# Minibinder design against a Streptomyces thioredoxin-like protein

Target, a thioredoxin-like protein from Streptomyces (possibly a single domain): MTDSTPETPGSAPVVLDVWCELQCPDCHTALDDVRALRAHYGDRLDIRLRHFPLEKHKHAYAAAQAAEEAFEQGQGWPYVEAVLARTEELGERGERVLLDAARELGLDAEEFDTALIDGRHLLIVDADQAEGKAIGVTGTPTYVIDGERLDGGKSQDGLRARIQEIADRLLGA

Starting binder, 80 residues: ESVIERYEKLRAEMSEVSDEVHRAIFKSDLTPQEVEAQAEDPANDSPDPAVQTLRRFLRLRARRRALGPLYKAALRAAAQ

Predicted complex (target, then binder):
Amino acid sequence: MTDSTPETPGSAPVVLDVWCELQCPDCHTALDDVRALRAHYGDRLDIRLRHFPLEKHKHAYAAAQAAEEAFEQGQGWPYVEAVLARTEELGERGERVLLDAARELGLDAEEFDTALIDGRHLLIVDADQAEGKAIGVTGTPTYVIDGERLDGGKSQDGLRARIQEIADRLLGA
Amino acid sequence: ESVIERYEKLRAEMSEVSDEVHRAIFKSDLTPQEVEAQAEDPANDSPDPAVQTLRRFLRLRARRRALGPLYKAALRAAAQ
Repeated sequence: MTDSTPETPGSAPVVLDVWCELQCPDCHTALDDVRALRAHYGDRLDIRLRHFPLEKHKHAYAAAQAAEEAFEQGQGWPYVEAVLARTEELGERGERVLLDAARELGLDAEEFDTALIDGRHLLIVDADQAEGKAIGVTGTPTYVIDGERLDGGKSQDGLRARIQEIADRLLGA
Repeated sequence: ESVIERYEKLRAEMSEVSDEVHRAIFKSDLTPQEVEAQAEDPANDSPDPAVQTLRRFLRLRARRRALGPLYKAALRAAAQ
């Protein structure tokens, strides 16, 4: 009896998309769930940051681009965590918070600054936001797994359990 | 106007135009990919504000990049 290891579609991980923006305090709270899910599933669950900068948050668009550069430099989730820990400060100081977080993680600051100035990642962010709109995302965080949209900004009760239920089913639990 | 001043003005303008690109794409009936493809096509004459704004951003970026070597040389000279 072969399990799915030879097809290792099971090596094709289950994808969890998290529509998020880095000025959102609810996305900061959501990191607890992201961290727990990553610890539980490891590489079997691919947790992807999807950008949904909210219009009311002046620095969310820049922060999303900064996160993409941090992912390019191999420090994406640590950067996202660092910026989300500073959502109020980001709202007040903007670019300074983004650059400070990059320096604190040892990112290539000159390349980071160039990426932001050149708009290297702006269309990736806009494409994510357009896709989010198309599938009905109206706030952050919003989770999508196996085509099911789960709104995380209102209540977190049962959300992680529902995500795990879906992930376990897809992984052949 | 010095190279340093010209470069810094382009930086500031690009930051503002980047925000305009974002807002215009949000309002456009075109997808971001369509906006990009049309903005980069020199034969395209789209009236779409997102396409026009992205073209402006790309032109500013080209001008800033062209000044890059001179800007770096000017900074080194000023640091003496």

The site is mostly helical and rich in acidic residues. Binder helix 1 runs past target Asp113, Ile117, Tyr61, Asp126 and Gln129. Helix 2 touches target Leu123, Asp126, Ala127 and Ala130, while helix 3 presents basic side chains to target Asp118 and Glu110.

All structures and outcomes here are model predictions, not experimental results. Each trial is compared with the template, the best design up to that point.

## Trial 1: S15K

Predicted affinity decreases with S15K, in helix 1. Binder Ser15 has no steady contact, whereas lysine forms a salt bridge with target Glu95 and packs against target Ile117. However, binder Met14 loses its packing on that isoleucine, and binder Arg64 loses its salt bridge to target Asp118. These losses may outweigh the new charge pair, and the template stays.

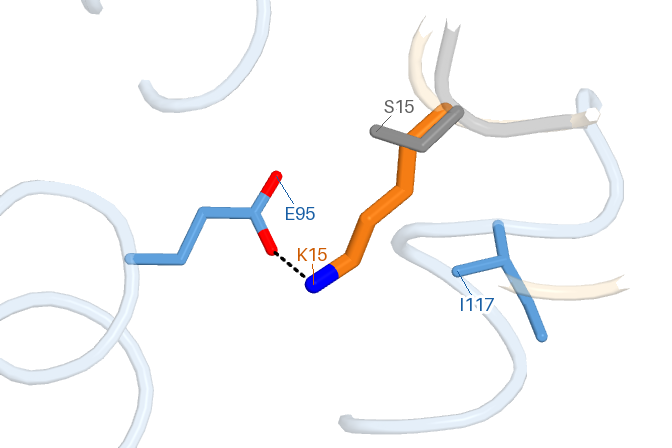
S15K near target Glu95 and Ile117, with the old side chain gray, the new one orange and target residues blue. In every panel, a dashed line is a polar contact in that particular model; the description keeps to bonds found in a majority of the models.

## Trial 2: P32S

The calculation strongly disfavors P32S, in helix 2. Binder Pro32 rests against target Asp126, Ala127 and Ala130, but the serine variant cannot be placed with confidence. Proline's compact, nonpolar ring probably suits this alanine patch, and its rigidity may also help shape the helix.

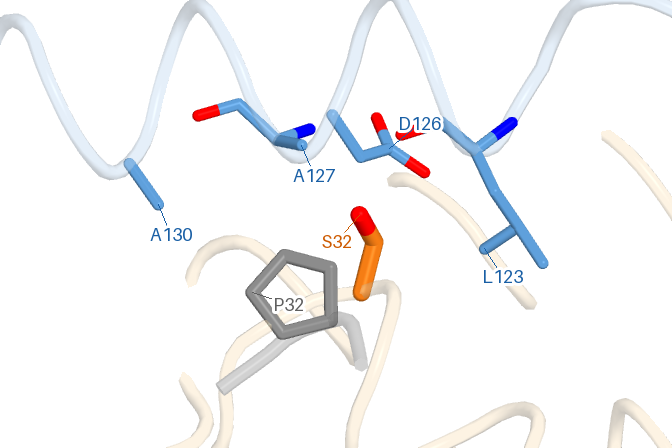
P32S overlaid on the template's pose, with target Leu123, Asp126, Ala127 and Ala130.

## Trial 3: V21W

With V21W, the design is far less likely to bind, by the model. Binder Val21, in helix 1, only grazes target Leu122, and no reliable complex emerges with tryptophan. The large indole may not fit between the helix and the target.

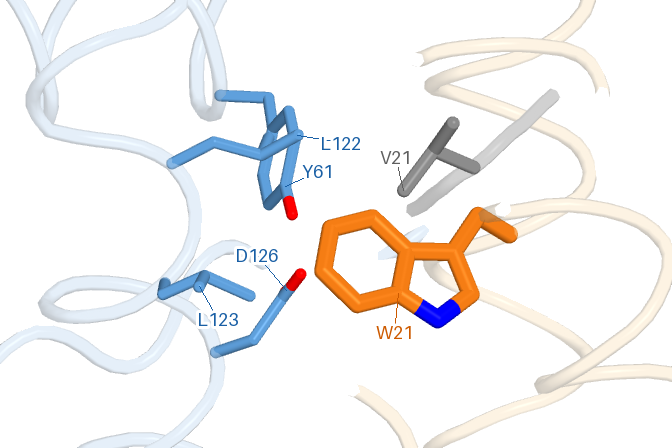
V21W beside target Tyr61, Leu122, Leu123 and Asp126.

## Trial 4: H22K

H22K is predicted to be very damaging. Binder His22, in helix 1, lies against target Tyr61 and hydrogen-bonds to target Asp126. Lysine could in principle pair with that aspartate, yet the binding mode becomes uncertain. A shorter, planar polar group may matter more here than positive charge.

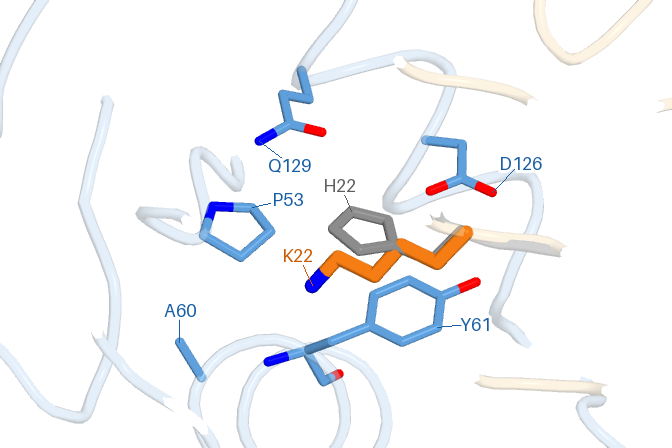
H22K overlaid on the template's pose, near target Tyr61, Asp126 and Gln129.

## Trial 5: R11V, M14A, F26M and P32Y

Predicted affinity decreases sharply when R11V, M14A, F26M and P32Y are combined. In the template, binder Arg11 pairs with target Asp113 and joins binder Met14 in covering target Ile117, while binder Phe26 lies on target Gln129. The replacements remove a charge, shrink that cover, drop an aromatic ring and put a bulky one at the alanine patch. No dependable pose results, and no single replacement can be blamed.

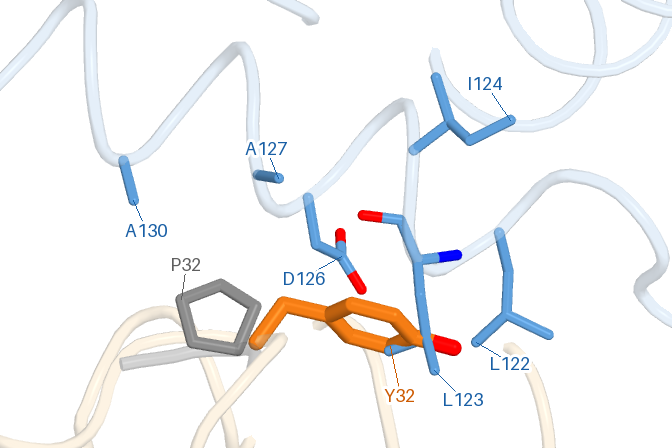
P32Y overlaid on the template's pose, near target Leu123, Asp126, Ala127 and Ala130.

## Trial 6: H22Q, E36D, L54F and R65Q

Together, H22Q, E36D, L54F and R65Q are heavily disfavored by the calculation, which cannot settle on a complex. The binder gives up the His22 ring and the charge that pairs Arg65 with target Asp118. Around target Leu123, binder Glu36 is shortened and the marginally contacting Leu54 is enlarged. Any of these could contribute.

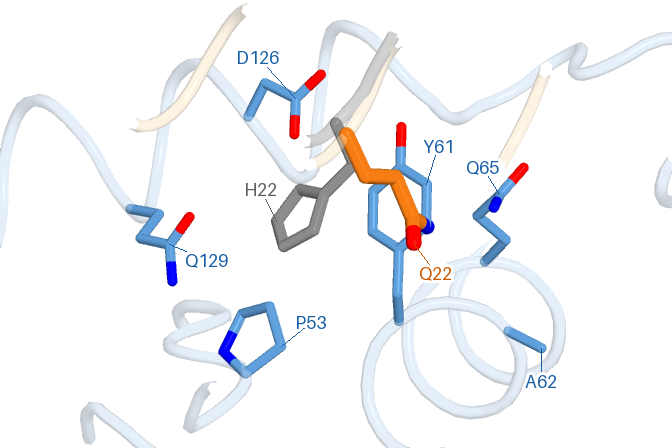
H22Q overlaid on the template's pose, near target Tyr61, Gln65, Asp126 and Gln129.

## Trial 7: H22N

Predicted affinity increases with H22N. Like histidine, binder Asn22 packs against target Tyr61 and hydrogen-bonds to target Asp126, and it also bonds to target Gln129. Its short, flat amide can both donate and accept hydrogen bonds, which plausibly suits these polar neighbors. This design becomes the template.

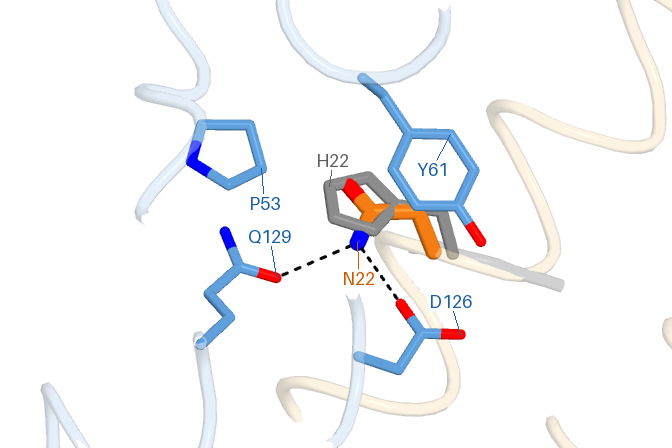
H22N with target Pro53, Tyr61, Asp126 and Gln129.

## Trial 8: F26R

By the model, F26R makes the design less likely to bind. Binder Phe26, in helix 1, packs on target Gln129 and Lys133, with a backbone hydrogen bond to the lysine. Arginine keeps the glutamine contact, touches target Glu55 and hydrogen-bonds to the backbone of target Pro53. It forms no salt bridge here, so its new contacts may not repay those lost with target Lys133. Phe26 is retained.

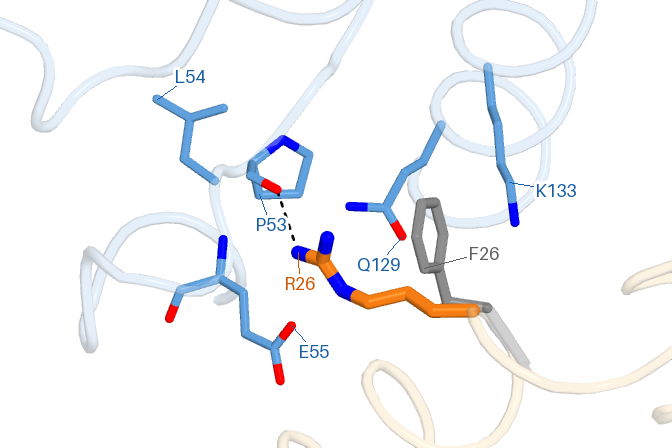
F26R among target Pro53, Glu55, Gln129 and Lys133.

## Trial 9: S18I, R23K, P32M and F57R

The combination of S18I, R23K, P32M and F57R is predicted to be severely damaging. Binder Ser18 and Arg23 make only marginal contacts, but Pro32 covers the alanine patch, and Phe57, in helix 3, lies over target Asp118, Gly119 and Leu122. Exchanging both rings for flexible chains could spoil that packing. The variant has no trustworthy pose, and the individual effects are unknown.

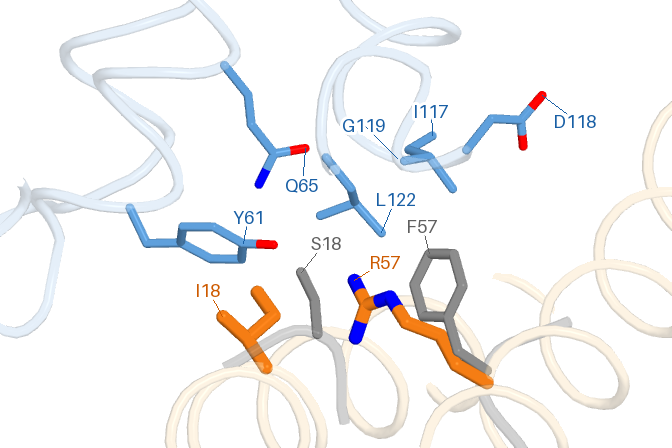
F57R and S18I overlaid on the template's pose, near target Tyr61, Gln65, Asp118, Gly119 and Leu122.

## Trial 10: R11K, I25V, E36N and R65K

R11K, I25V, E36N and R65K bring a large decrease in predicted affinity and leave the binder's placement unresolved. In this template, binder Arg11 pairs with target Glu95 and Asp113, and binder Arg65 with target Asp118. Lysine keeps the charge but lacks arginine's broad hydrogen-bonding group. Shortening binder Ile25 and Glu36 may also loosen their packing on target Asp126 and Leu123, respectively. Individually modest changes may be adding up.

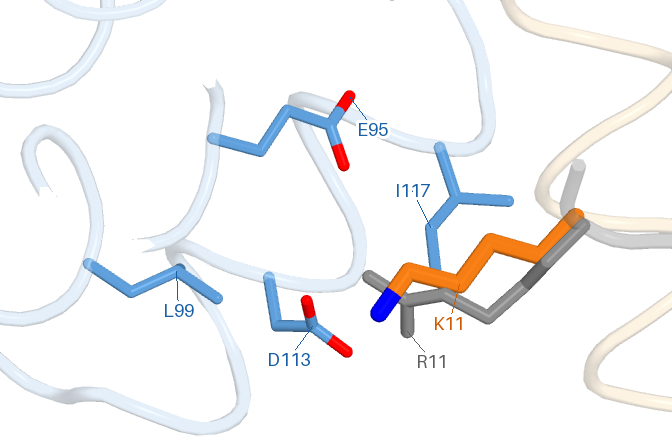
R11K overlaid on the template's pose, with target Glu95, Leu99, Asp113 and Ile117.

## Trial 11: G68Y

The calculation favors G68Y, in helix 3. Binder Gly68 has no steady target contact, whereas tyrosine reaches across to hydrogen-bond with target Glu110. That bond is a likely source of the gain, and replacing glycine may also steady the helix. The template now carries Asn22 and Tyr68.

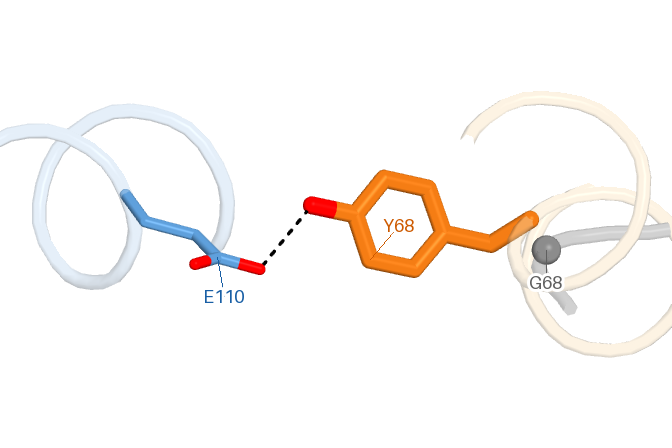
G68Y beside target Glu110.

## Trial 12: D19F, N22Q, R64M and R65N

A design with D19F, N22Q, R64M and R65N is much less likely to bind, by the model, and has no convincing pose. Binder Asp19 only brushes target Lys58 and Tyr61, and binder Asn22 packs on that tyrosine, so these replacements add bulk around one ring. Meanwhile, binder Arg64 and Arg65 both lose the charge that pairs them with target Asp118. That loss is a plausible cause, though it is not isolated.

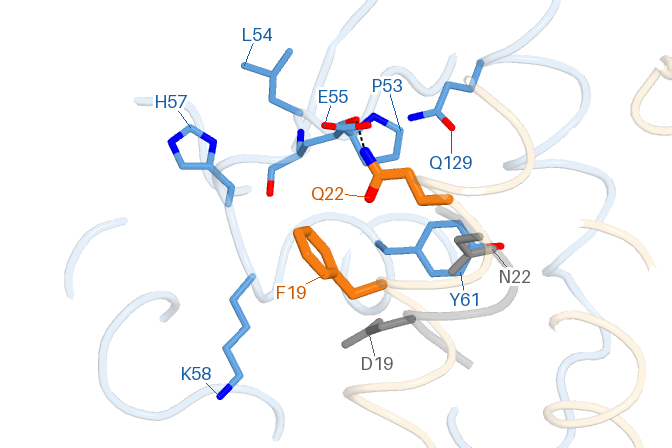
N22Q and D19F near target Glu55, Lys58, Tyr61 and Gln129.

## Trial 13: F26R

On the template containing Tyr68, F26R is predicted to be highly damaging. The ring of binder Phe26, which packs on target Gln129 and Lys133, is removed, and this time the complex cannot be modelled confidently. The contacts do not explain why the penalty exceeds that in trial 8.

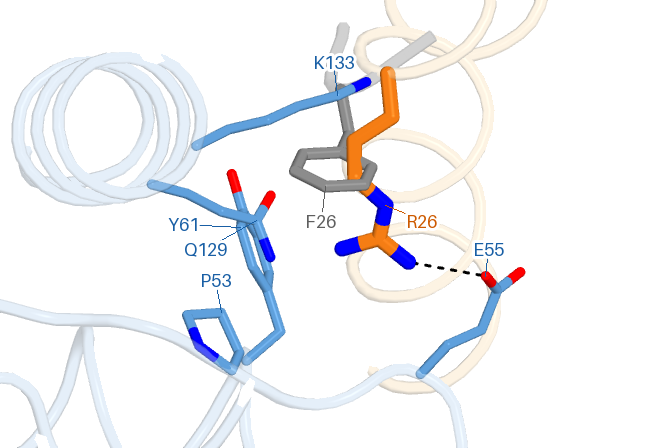
F26R near target Glu55, Tyr61, Gln129 and Lys133.

## Trial 14: S15K, V21A, N22H and Y68W

The set S15K, V21A, N22H and Y68W is strongly disfavored by the calculation. Binder Lys15 turns serine's hydrogen bond with target Glu95 into a salt bridge and packs on target Ile117, while binder His22 bonds to target Asp126. However, binder Ala21 loses the packing that valine has on target Leu122 in this template, and binder Trp68 touches target Glu110 without tyrosine's hydrogen bond.

Binder Met14 also leaves target Ile117, and Arg64 and Arg65 lose their salt bridges to target Asp118. The echo of trial 1 suggests that Lys15 can disturb this region when it lies on the isoleucine.

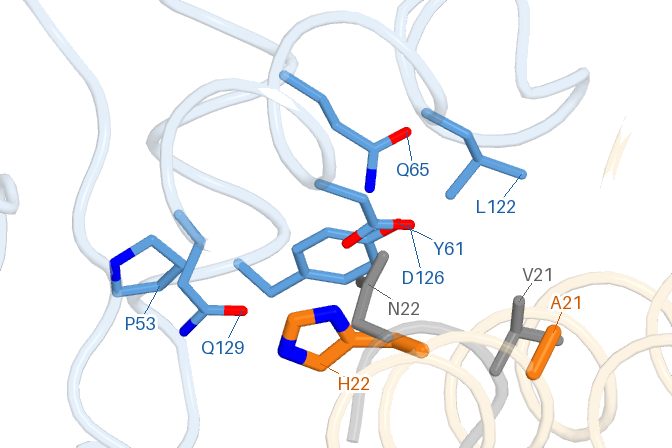
N22H and V21A with target Tyr61, Gln65, Leu122 and Asp126.

## Trial 15: S15K, D19F, N22H and F26R

Predicted affinity increases with S15K, D19F, N22H and F26R. Binder Lys15 pairs with target Glu95 without lying on target Ile117, and the Met14 and Arg64 contacts survive. Binder Arg11 gains a salt bridge to the same glutamate.

Binder Phe19 packs on target Tyr61, which aspartate hardly reaches. Binder His22 keeps asparagine's contact with that tyrosine, adds packing on target Leu122 and Asp126, and hydrogen-bonds to target Gln65 and Asp126. Binder Arg26 trades phenylalanine's contacts for a salt bridge with target Glu55 and a hydrogen bond to target Tyr61, despite sitting near the like charge of target Lys133.

The replacements may support one another around the tyrosine, but none can be credited alone. All are carried forward.

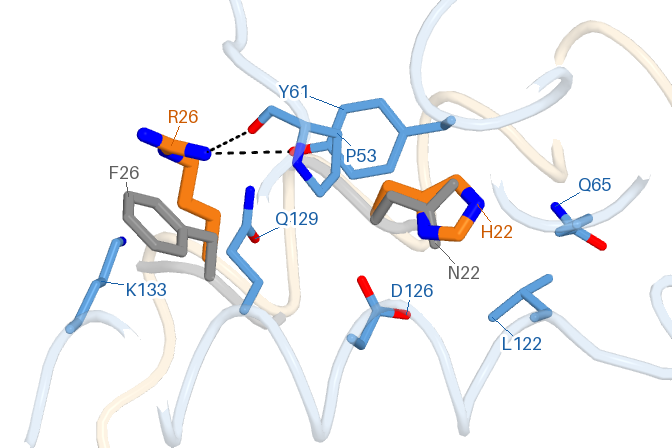
F26R and N22H with target Tyr61, Gln65, Leu122, Asp126 and Lys133.

## The final design

The best design overall comes from trial 15: ESVIERYEKLRAEMKEVSFEVHRAIRKSDLTPQEVEAQAEDPANDSPDPAVQTLRRFLRLRARRRALYPLYKAALRAAAQ

It differs from the start by S15K, D19F, F26R and G68Y, with His22 restored. Its predicted affinity is far higher, and its interface is modelled with confidence.

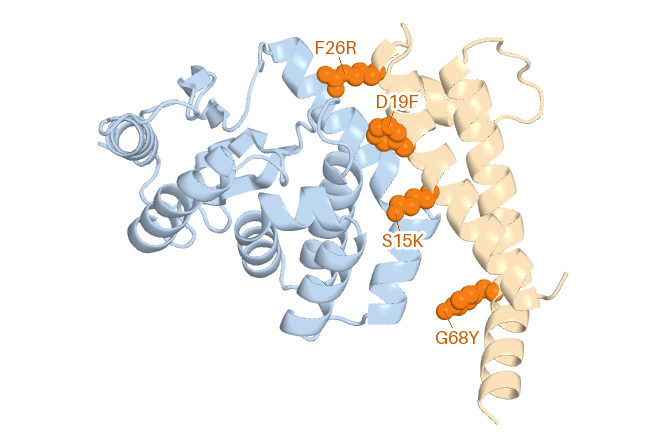
The final complex, with the target pale blue, the binder pale orange and side chains that differ from the start as orange spheres.

## What this target wants from a binder

The predictions favor positive side chains facing the target's acidic residues. Binder Arg11 meets target Glu95 and Asp113, binder Arg61, Arg64 and Arg65 surround target Asp118, and binder Lys72 pairs with target Glu110. That glutamate also suits a long hydrogen-bond donor, binder Tyr68.

They also favor close packing: binder Met14 on target Ile117, Val21 on target Leu122, Ile25 on target Asp126, Pro32 on the alanine patch, Glu36 on target Leu123 and Phe57 over target Gly119. Binder position 22 does best with a compact, planar polar group, histidine or asparagine, beside target Tyr61 and Asp126.

The calculations argue against tryptophan at binder position 21, lysine at 22 and serine at 32. Replacing Arg11, Arg64 or Arg65 also looks risky, although that evidence comes only from combinations. Binder Lys15 and Arg26 are each disfavored alone but belong to a favored set with Phe19 and His22, so an added charge is best judged together with its neighbors and any contacts it displaces.